Engineer: The target is an EthD domain-containing protein from Sphingomonadaceae.

Target sequence: MVKLIFMLKRRSGMSPADFRRHYEQSHVPLTLRHVGHLLKGYRRNYPQSALFNPSGRQVHLRTSDIEYDAIAEMWLENESDLAEMNRIFNDPEINPLFTADEAEFLEREQTLMIVSEELA

Starting binder: NVHIYNFITEDGEFLQLELSEEDARKFWEIMDEVHEESGGDVDEIVEELEEIVENPPPDASPEVKAALALALENYRFIKKL

Folding the sequences together gives this model.
Amino acid sequence: MVKLIFMLKRRSGMSPADFRRHYEQSHVPLTLRHVGHLLKGYRRNYPQSALFNPSGRQVHLRTSDIEYDAIAEMWLENESDLAEMNRIFNDPEINPLFTADEAEFLEREQTLMIVSEELA
Amino acid sequence: NVHIYNFITEDGEFLQLELSEEDARKFWEIMDEVHEESGGDVDEIVEELEEIVENPPPDASPEVKAALALALENYRFIKKL
Repeated sequence: MVKLIFMLKRRSGMSPADFRRHYEQSHVPLTLRHVGHLLKGYRRNYPQSALFNPSGRQVHLRTSDIEYDAIAEMWLENESDLAEMNRIFNDPEINPLFTADEAEFLEREQTLMIVSEELA
Repeated sequence: NVHIYNFITEDGEFLQLELSEEDARKFWEIMDEVHEESGGDVDEIVEELEEIVENPPPDASPEVKAALALALENYRFIKKL
């Protein structure tokens, strides 16, 4: 099982509500259409609150203090499926669809993609 | 059309590369053939890309050559998973 984690930051000037709406109503369906057959799971997490607890004193991070607006998780069965996903995203008929949609709602240069070993 | 590619380097760093329409189609031509010939086997993809990066097609632009080098690093990273 290969796990991908995406840390997404909304485009400057966009509200969190508009970001979530665009992501769920446009980008997620686009993703499922083209690579959904490779995904064993796909989850989106929208941070509600965070706790920062420095030594000896609690400092609560408010939603506005959280650097990312969404945390997405994808599971693929193996490295061959990840390679196939790369192939799909390299297609010049598909790649610009994602690039254009992401320009509507993401601060692309501040987005993180994490390939993770997941232990249970 | 804007073509942006995301690569994970062999050391796990995230890099982005923008390609023109012409370069994107050339890059895909090469990579699609690599995937076809390898049957999607990551070890074989790496081996084929090593040959291609060492001896790139003479009509590959500098930008396509850079993308191929990053693709090789990306598949070397995937191979280690």

Analyst: All structures and binding outcomes here are computed predictions, unsupported by any experiment.

Engineer: The first step puts N1R+I4L+Y5N into the binder. What happens?

Analyst: It is predicted to impair binding severely. At the start, binder Asn1 rests on target Pro96. In the binder's first strand, Ile4 makes a backbone hydrogen bond to target Asn95 and lies against Thr99 and Arg108, while binder Tyr5 meets target Asn90 and Asn95. The variant cannot be placed reliably. Losing the aromatic ring may matter, but no single replacement can be blamed.

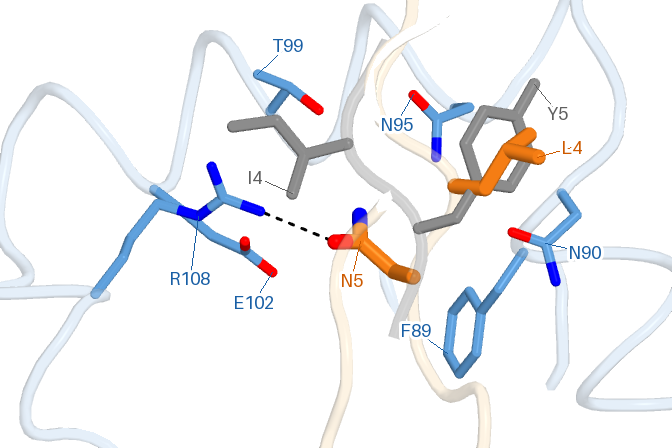
Binder Y5N+I4L near target Phe89, Asn90, Asn95, Thr99 and Arg108, with old side chains gray, new ones orange and target residues blue. Dashes in these pictures mark polar contacts in a single prediction; the description keeps to bonds found in a majority of the models.

Engineer: So the starting design is still the current lead. What about H3Y+D32Q+I78R?

Analyst: Predicted binding is badly impaired, and the binder's position becomes uncertain. Binder His3, in the first strand, normally touches target Pro92 and Pro96. From the binder's helices, Asp32 forms a salt bridge with target Arg87, and Ile78 contacts target Glu79 and Leu82. Neutral glutamine cannot keep that salt bridge, which is one possible cause.

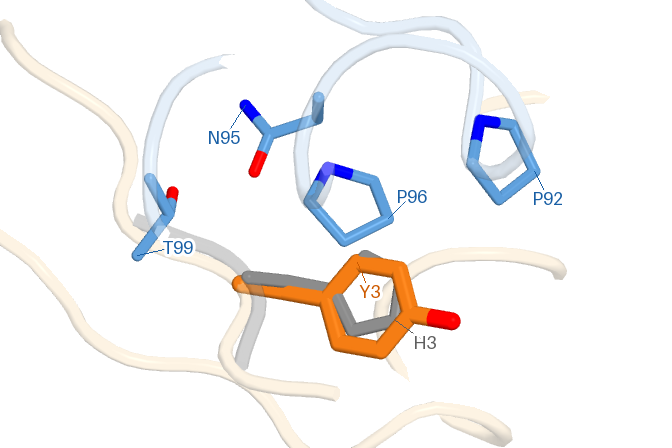
Binder H3Y beside target Pro92, Asn95, Pro96 and Thr99.

Engineer: How does I4Y+F27L+N74S fare?

Analyst: This step is predicted to impair binding. It puts a bulky ring where binder Ile4 fits against target Thr99 and Arg108. It also shrinks two residues in the binder's helices: Phe27, which leans on target Asn90, and Asn74, which grazes target Asn86. No dependable complex emerges, so crowding at position 4 is only a guess.

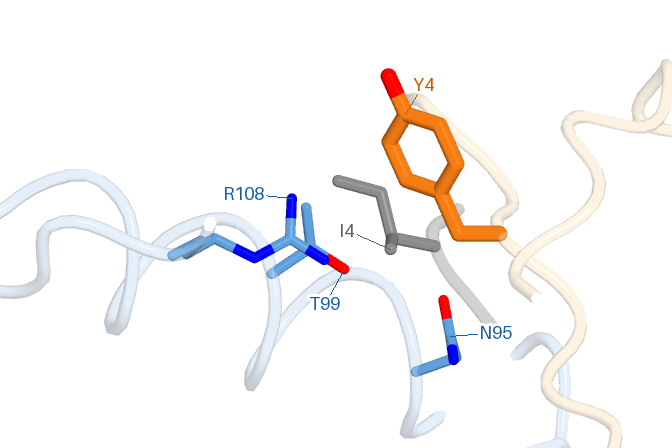
Binder I4Y with target Asn95, Thr99 and Arg108.

Engineer: And I4A+Y5F+Q16M?

Analyst: The prediction is for greatly impaired binding, with no settled arrangement on the target. Binder Ile4 and Gln16, on the first and second strands, both lie against target Arg108. Alanine removes most of one side chain and methionine takes away the other's amide, while binder Tyr5 loses its hydroxyl. Any of these could contribute.

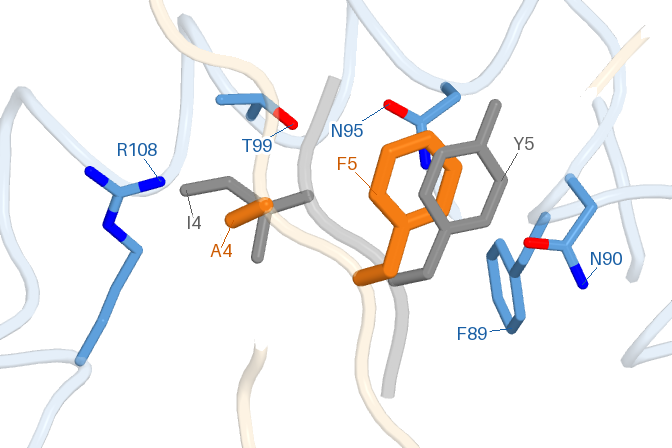
Binder I4A+Y5F among target Phe89, Asn90, Asn95, Thr99 and Arg108.

Engineer: What does I4L+H35F+L81K do?

Analyst: It is predicted to impair binding sharply, and its contacts cannot be trusted. Leucine shifts the branching of binder Ile4, and phenylalanine replaces binder His35, a first-helix residue against target Ala83 and Arg87. The binder's terminal Leu81 sits on target Val2 and Val115, a nonpolar patch that would probably suit a charged lysine poorly.

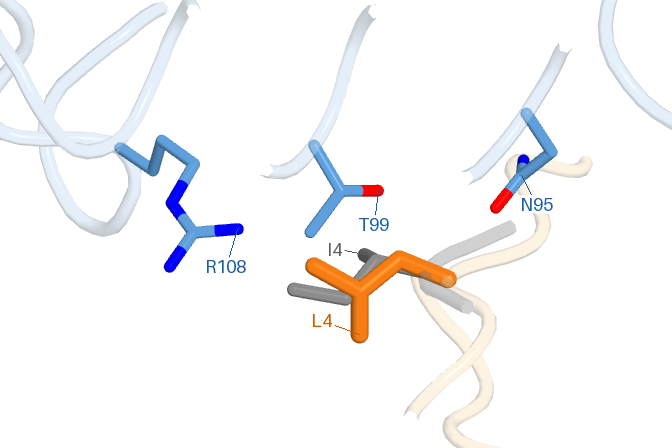
Binder I4L next to target Asn95, Thr99 and Arg108.

Engineer: Next is R25K+I45V+N74H.

Analyst: Binding is expected to be impaired. In the current lead's first helix, Arg25 rests on target Pro92 and pairs with Glu93. Binder Ile45 and Asn74 only brush target Ala83 and Asn86, respectively. Lysine keeps the positive charge, and the variant has no reliable placement, so the contacts leave this loss unexplained.

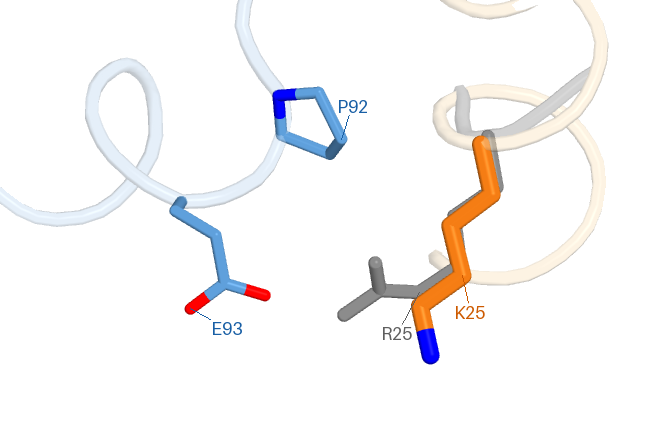
Binder R25K by target Pro92 and Glu93.

Engineer: What comes of Y5F+I45V?

Analyst: A large predicted impairment of binding, with no clear bound position. Binder Tyr5 gives up just a hydroxyl near target Asn90 and Asn95, and binder Ile45 just a methyl group in the second helix. Every step altering Tyr5 has fared badly, suggesting that tyrosine suits those polar neighbours, though it has never been changed alone.

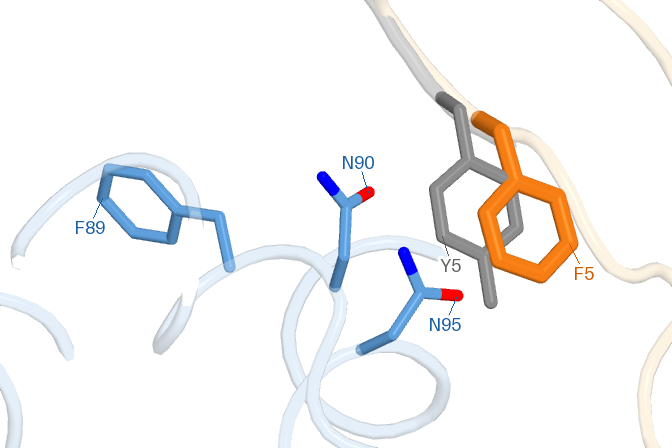
Binder Y5F alongside target Phe89, Asn90 and Asn95.

Engineer: How about V2I+Y75R?

Analyst: That pair is predicted to impair binding heavily. Binder Val2, in the opening loop, touches target Thr99 and shares a backbone hydrogen bond with it, which isoleucine could in principle keep. Binder Tyr75, in the third helix, covers target Ala83. Arginine may be a poor partner for that small nonpolar side chain, but the new complex is too uncertain to tell.

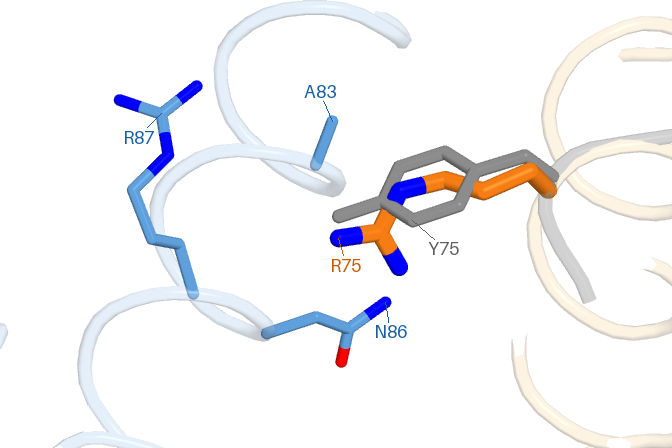
Binder Y75R near target Ala83, Asn86 and Arg87.

Engineer: And H35N+E36R+Y75W?

Analyst: Modelled binding is strongly impaired, without a trustworthy placement. Binder Glu36 has no lasting target contact to lose, whereas binder His35 and Tyr75 both meet target Ala83, with His35 also reaching target Arg87. Removing one ring and enlarging the other may spoil the fit around that alanine. The starting design remains the current lead.

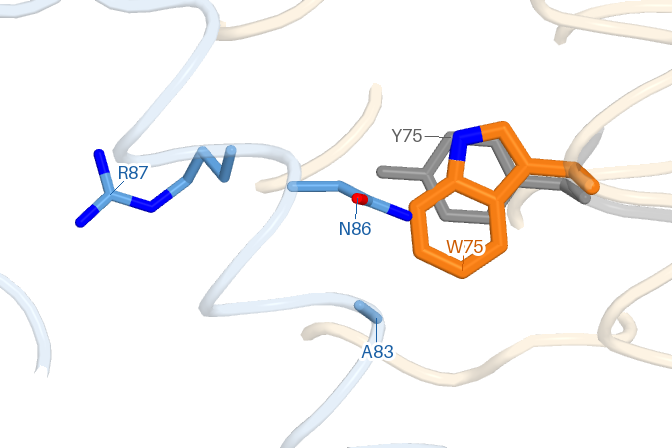
Binder Y75W with target Ala83, Asn86 and Arg87.

Engineer: What is the outcome of Q16S+F27K?

Analyst: Predicted binding is essentially unchanged. The short serine at binder position 16 loses steady contact with target Arg108. Binder Lys27 hydrogen-bonds to target Asn90, where phenylalanine simply rested, and binder Tyr75 gains a hydrogen bond to target Asn86. The gains may offset the loss, and neither replacement is kept.

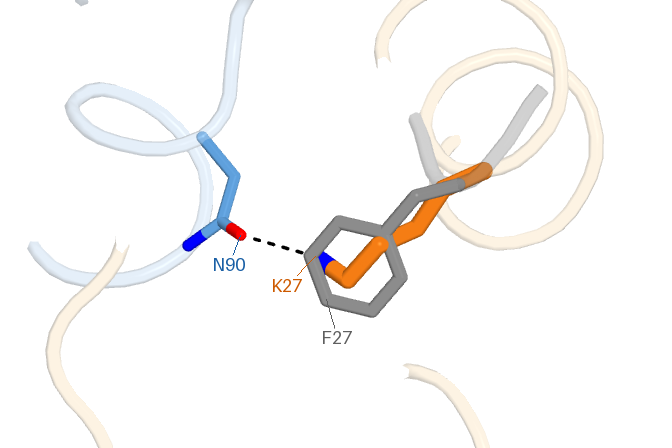
Binder F27K beside target Asn90.

Engineer: What about H3Y+R25L?

Analyst: This step is predicted to improve binding, and it becomes the current lead. Binder Tyr3 lies on target Pro92 and Pro96, as histidine did. Binder Leu25 still touches target Pro92 but loses the salt bridge to Glu93, and binder Ile8 eases away from target Met113. Aromatic rings often stack well on proline, so the larger ring may outweigh those losses, although its effect is not isolated. The result also suggests that the earlier trouble with H3Y involved D32Q or I78R.

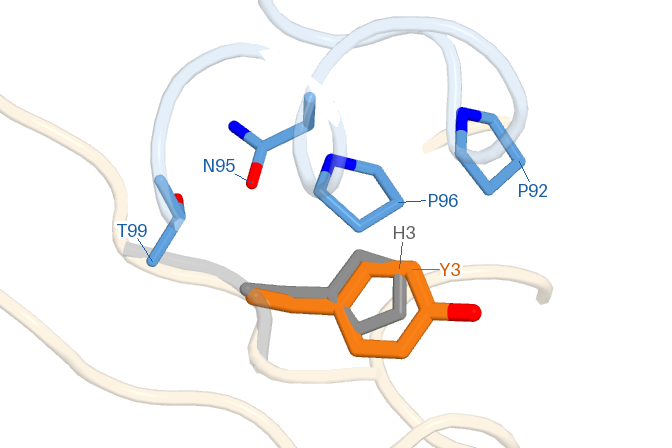
Binder H3Y among target Pro92, Asn95, Pro96 and Thr99.

Engineer: From that lead, how does Y3Q+F27Y+Y75F do?

Analyst: It is expected to impair binding greatly, and no convincing complex forms. Glutamine removes the binder's ring from target Pro92 and Pro96, which fits the stacking idea. However, binder Phe27, now only skimming target Asn90, gains a hydroxyl, and binder Tyr75 loses one near target Ala83, so the cause stays open.

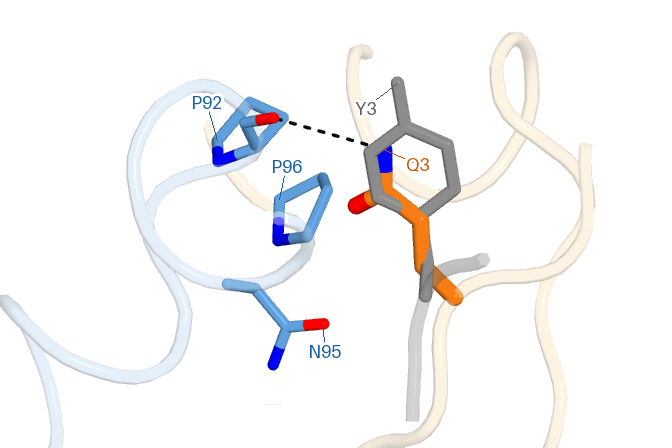
Binder Y3Q by target Pro92, Asn95 and Pro96.

Engineer: And Y3F+I8T+I78Q?

Analyst: Computed binding stays about level, so the current lead stands. Binder Phe3 keeps the contacts with target Pro92 and Pro96, suggesting that the ring matters more there than the hydroxyl. Binder Thr8, in the first strand, only grazes target Met113, much as isoleucine does. Binder Gln78 stays on target Leu82 and trades contact with Glu79 for a hydrogen bond to Asn86, so a neutral polar residue seems tolerable here.

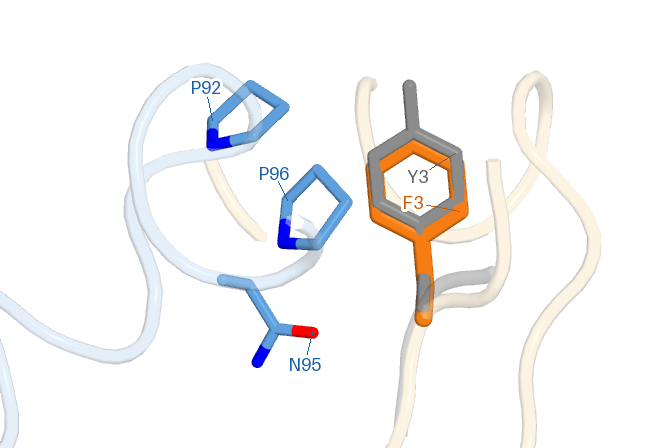
Binder Y3F near target Pro92, Asn95 and Pro96.

Engineer: What happens with D32E+H35F+G40R?

Analyst: It is predicted to improve binding greatly, and all three replacements carry forward. Binder Gly40, in a loop, scarcely reaches target Ser80. Arginine there makes a backbone hydrogen bond to that serine, lies against it and target Glu84, and forms salt bridges with target Asp81 and Glu84. Binder Glu32 preserves the salt bridge to target Arg87. Binder Phe35 touches that arginine but not target Ala83, while binder Trp28 loses a contact with the arginine. Placing a positive charge against the acidic patch is the likeliest source of the gain, though the other replacements may share in it.

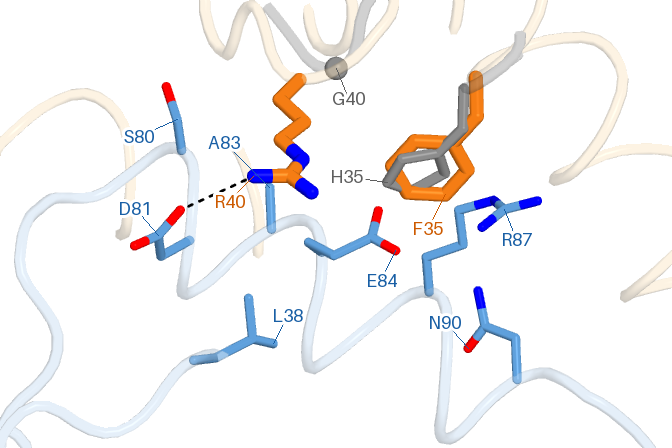
Binder G40R+H35F with target Ser80, Asp81, Ala83, Glu84 and Arg87.

Engineer: How does N1D+F14H+V42F compare with that?

Analyst: Predicted binding is severely impaired, so these are dropped. Binder Asp1 still meets target Pro96, and binder His14, on the second strand, still meets target Met113, which binder Ile8 also regains. In the binder's second helix, Val42 touches target Glu79, whereas phenylalanine spreads onto Ser80 and Ala83 as well. Meanwhile binder Arg40 loses its backbone hydrogen bond to target Ser80 and its close fit against Glu84. The bulky ring may be displacing a more valuable neighbour.

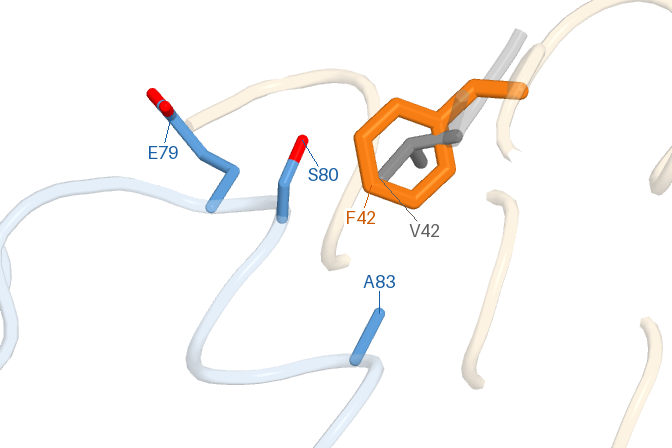
Binder V42F next to target Glu79, Ser80 and Ala83.

Engineer: And F14M+L25R+W28Y?

Analyst: Binding is predicted to improve, making this the current lead. Restored binder Arg25 stays on target Pro92 and recovers the salt bridge with Glu93. On the same helix, binder Tyr28 keeps tryptophan's contacts with target Asn90, Asp91 and Pro92 and adds a hydrogen bond to Asp91. Binder Met14 takes over phenylalanine's contact with target Met113, binder Ile8 returns there, and binder Phe35 now reaches target Ala83. The added polar bonds plausibly help, but the contributions cannot be separated.

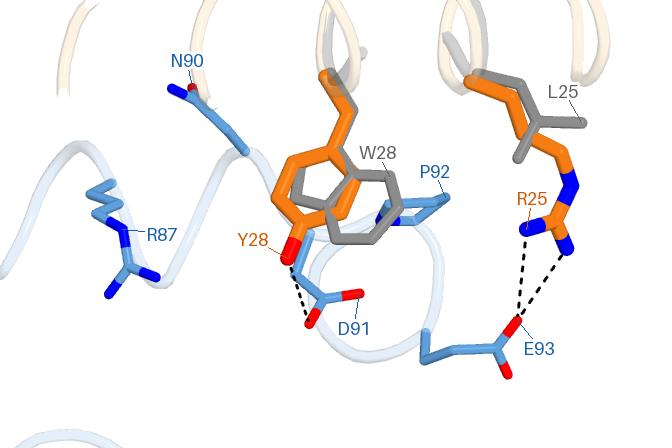
Binder W28Y+L25R alongside target Arg87, Asn90, Asp91, Pro92 and Glu93.

Engineer: Which design is best overall?

Analyst: That one, which differs from the start by H3Y+F14M+W28Y+D32E+H35F+G40R. Its interface is modelled with confidence, and its predicted binding is far better than the starting design's.

Final binder: NVYIYNFITEDGEMLQLELSEEDARKFYEIMEEVFEESGRDVDEIVEELEEIVENPPPDASPEVKAALALALENYRFIKKL

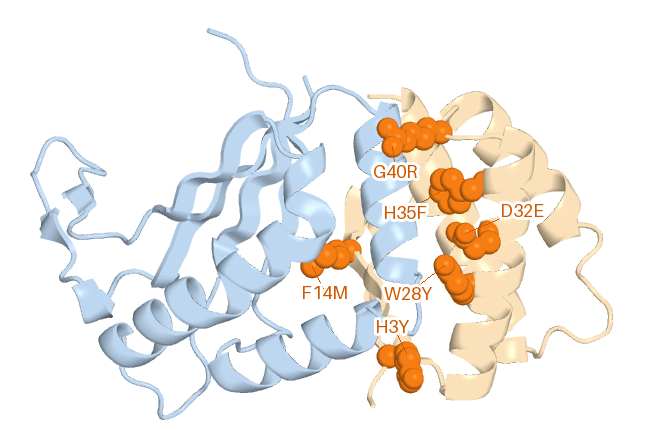
The whole final complex, with the target pale blue, the binder pale orange and side chains that differ from the start as orange spheres.

Engineer: What does this target want from a binder?

Analyst: The predictions favor complementary charges: binder Arg40 against target Asp81 and Glu84, and an acidic residue at binder position 32 against target Arg87. Binder Arg25 suits target Glu93, though that pairing appears dispensable. They also favor rings on the binder: tyrosine or phenylalanine at 3 over target Pro92 and Pro96, tyrosine at 28 beside target Asp91, and phenylalanine at 35 by target Ala83 and Arg87. Nonpolar binder residues at 8, 14, 77 and 81 cover target Met113 and Val115.

They favor leaving binder Ile4, Tyr5 and Tyr75 alone, since every step replacing one impairs predicted binding. In the binder, they argue against bulk at 42, loss of the ring at 3 or the charge at 32, and positive charge at 78 or 81. The replacements always come in groups, so each of these preferences remains an inference.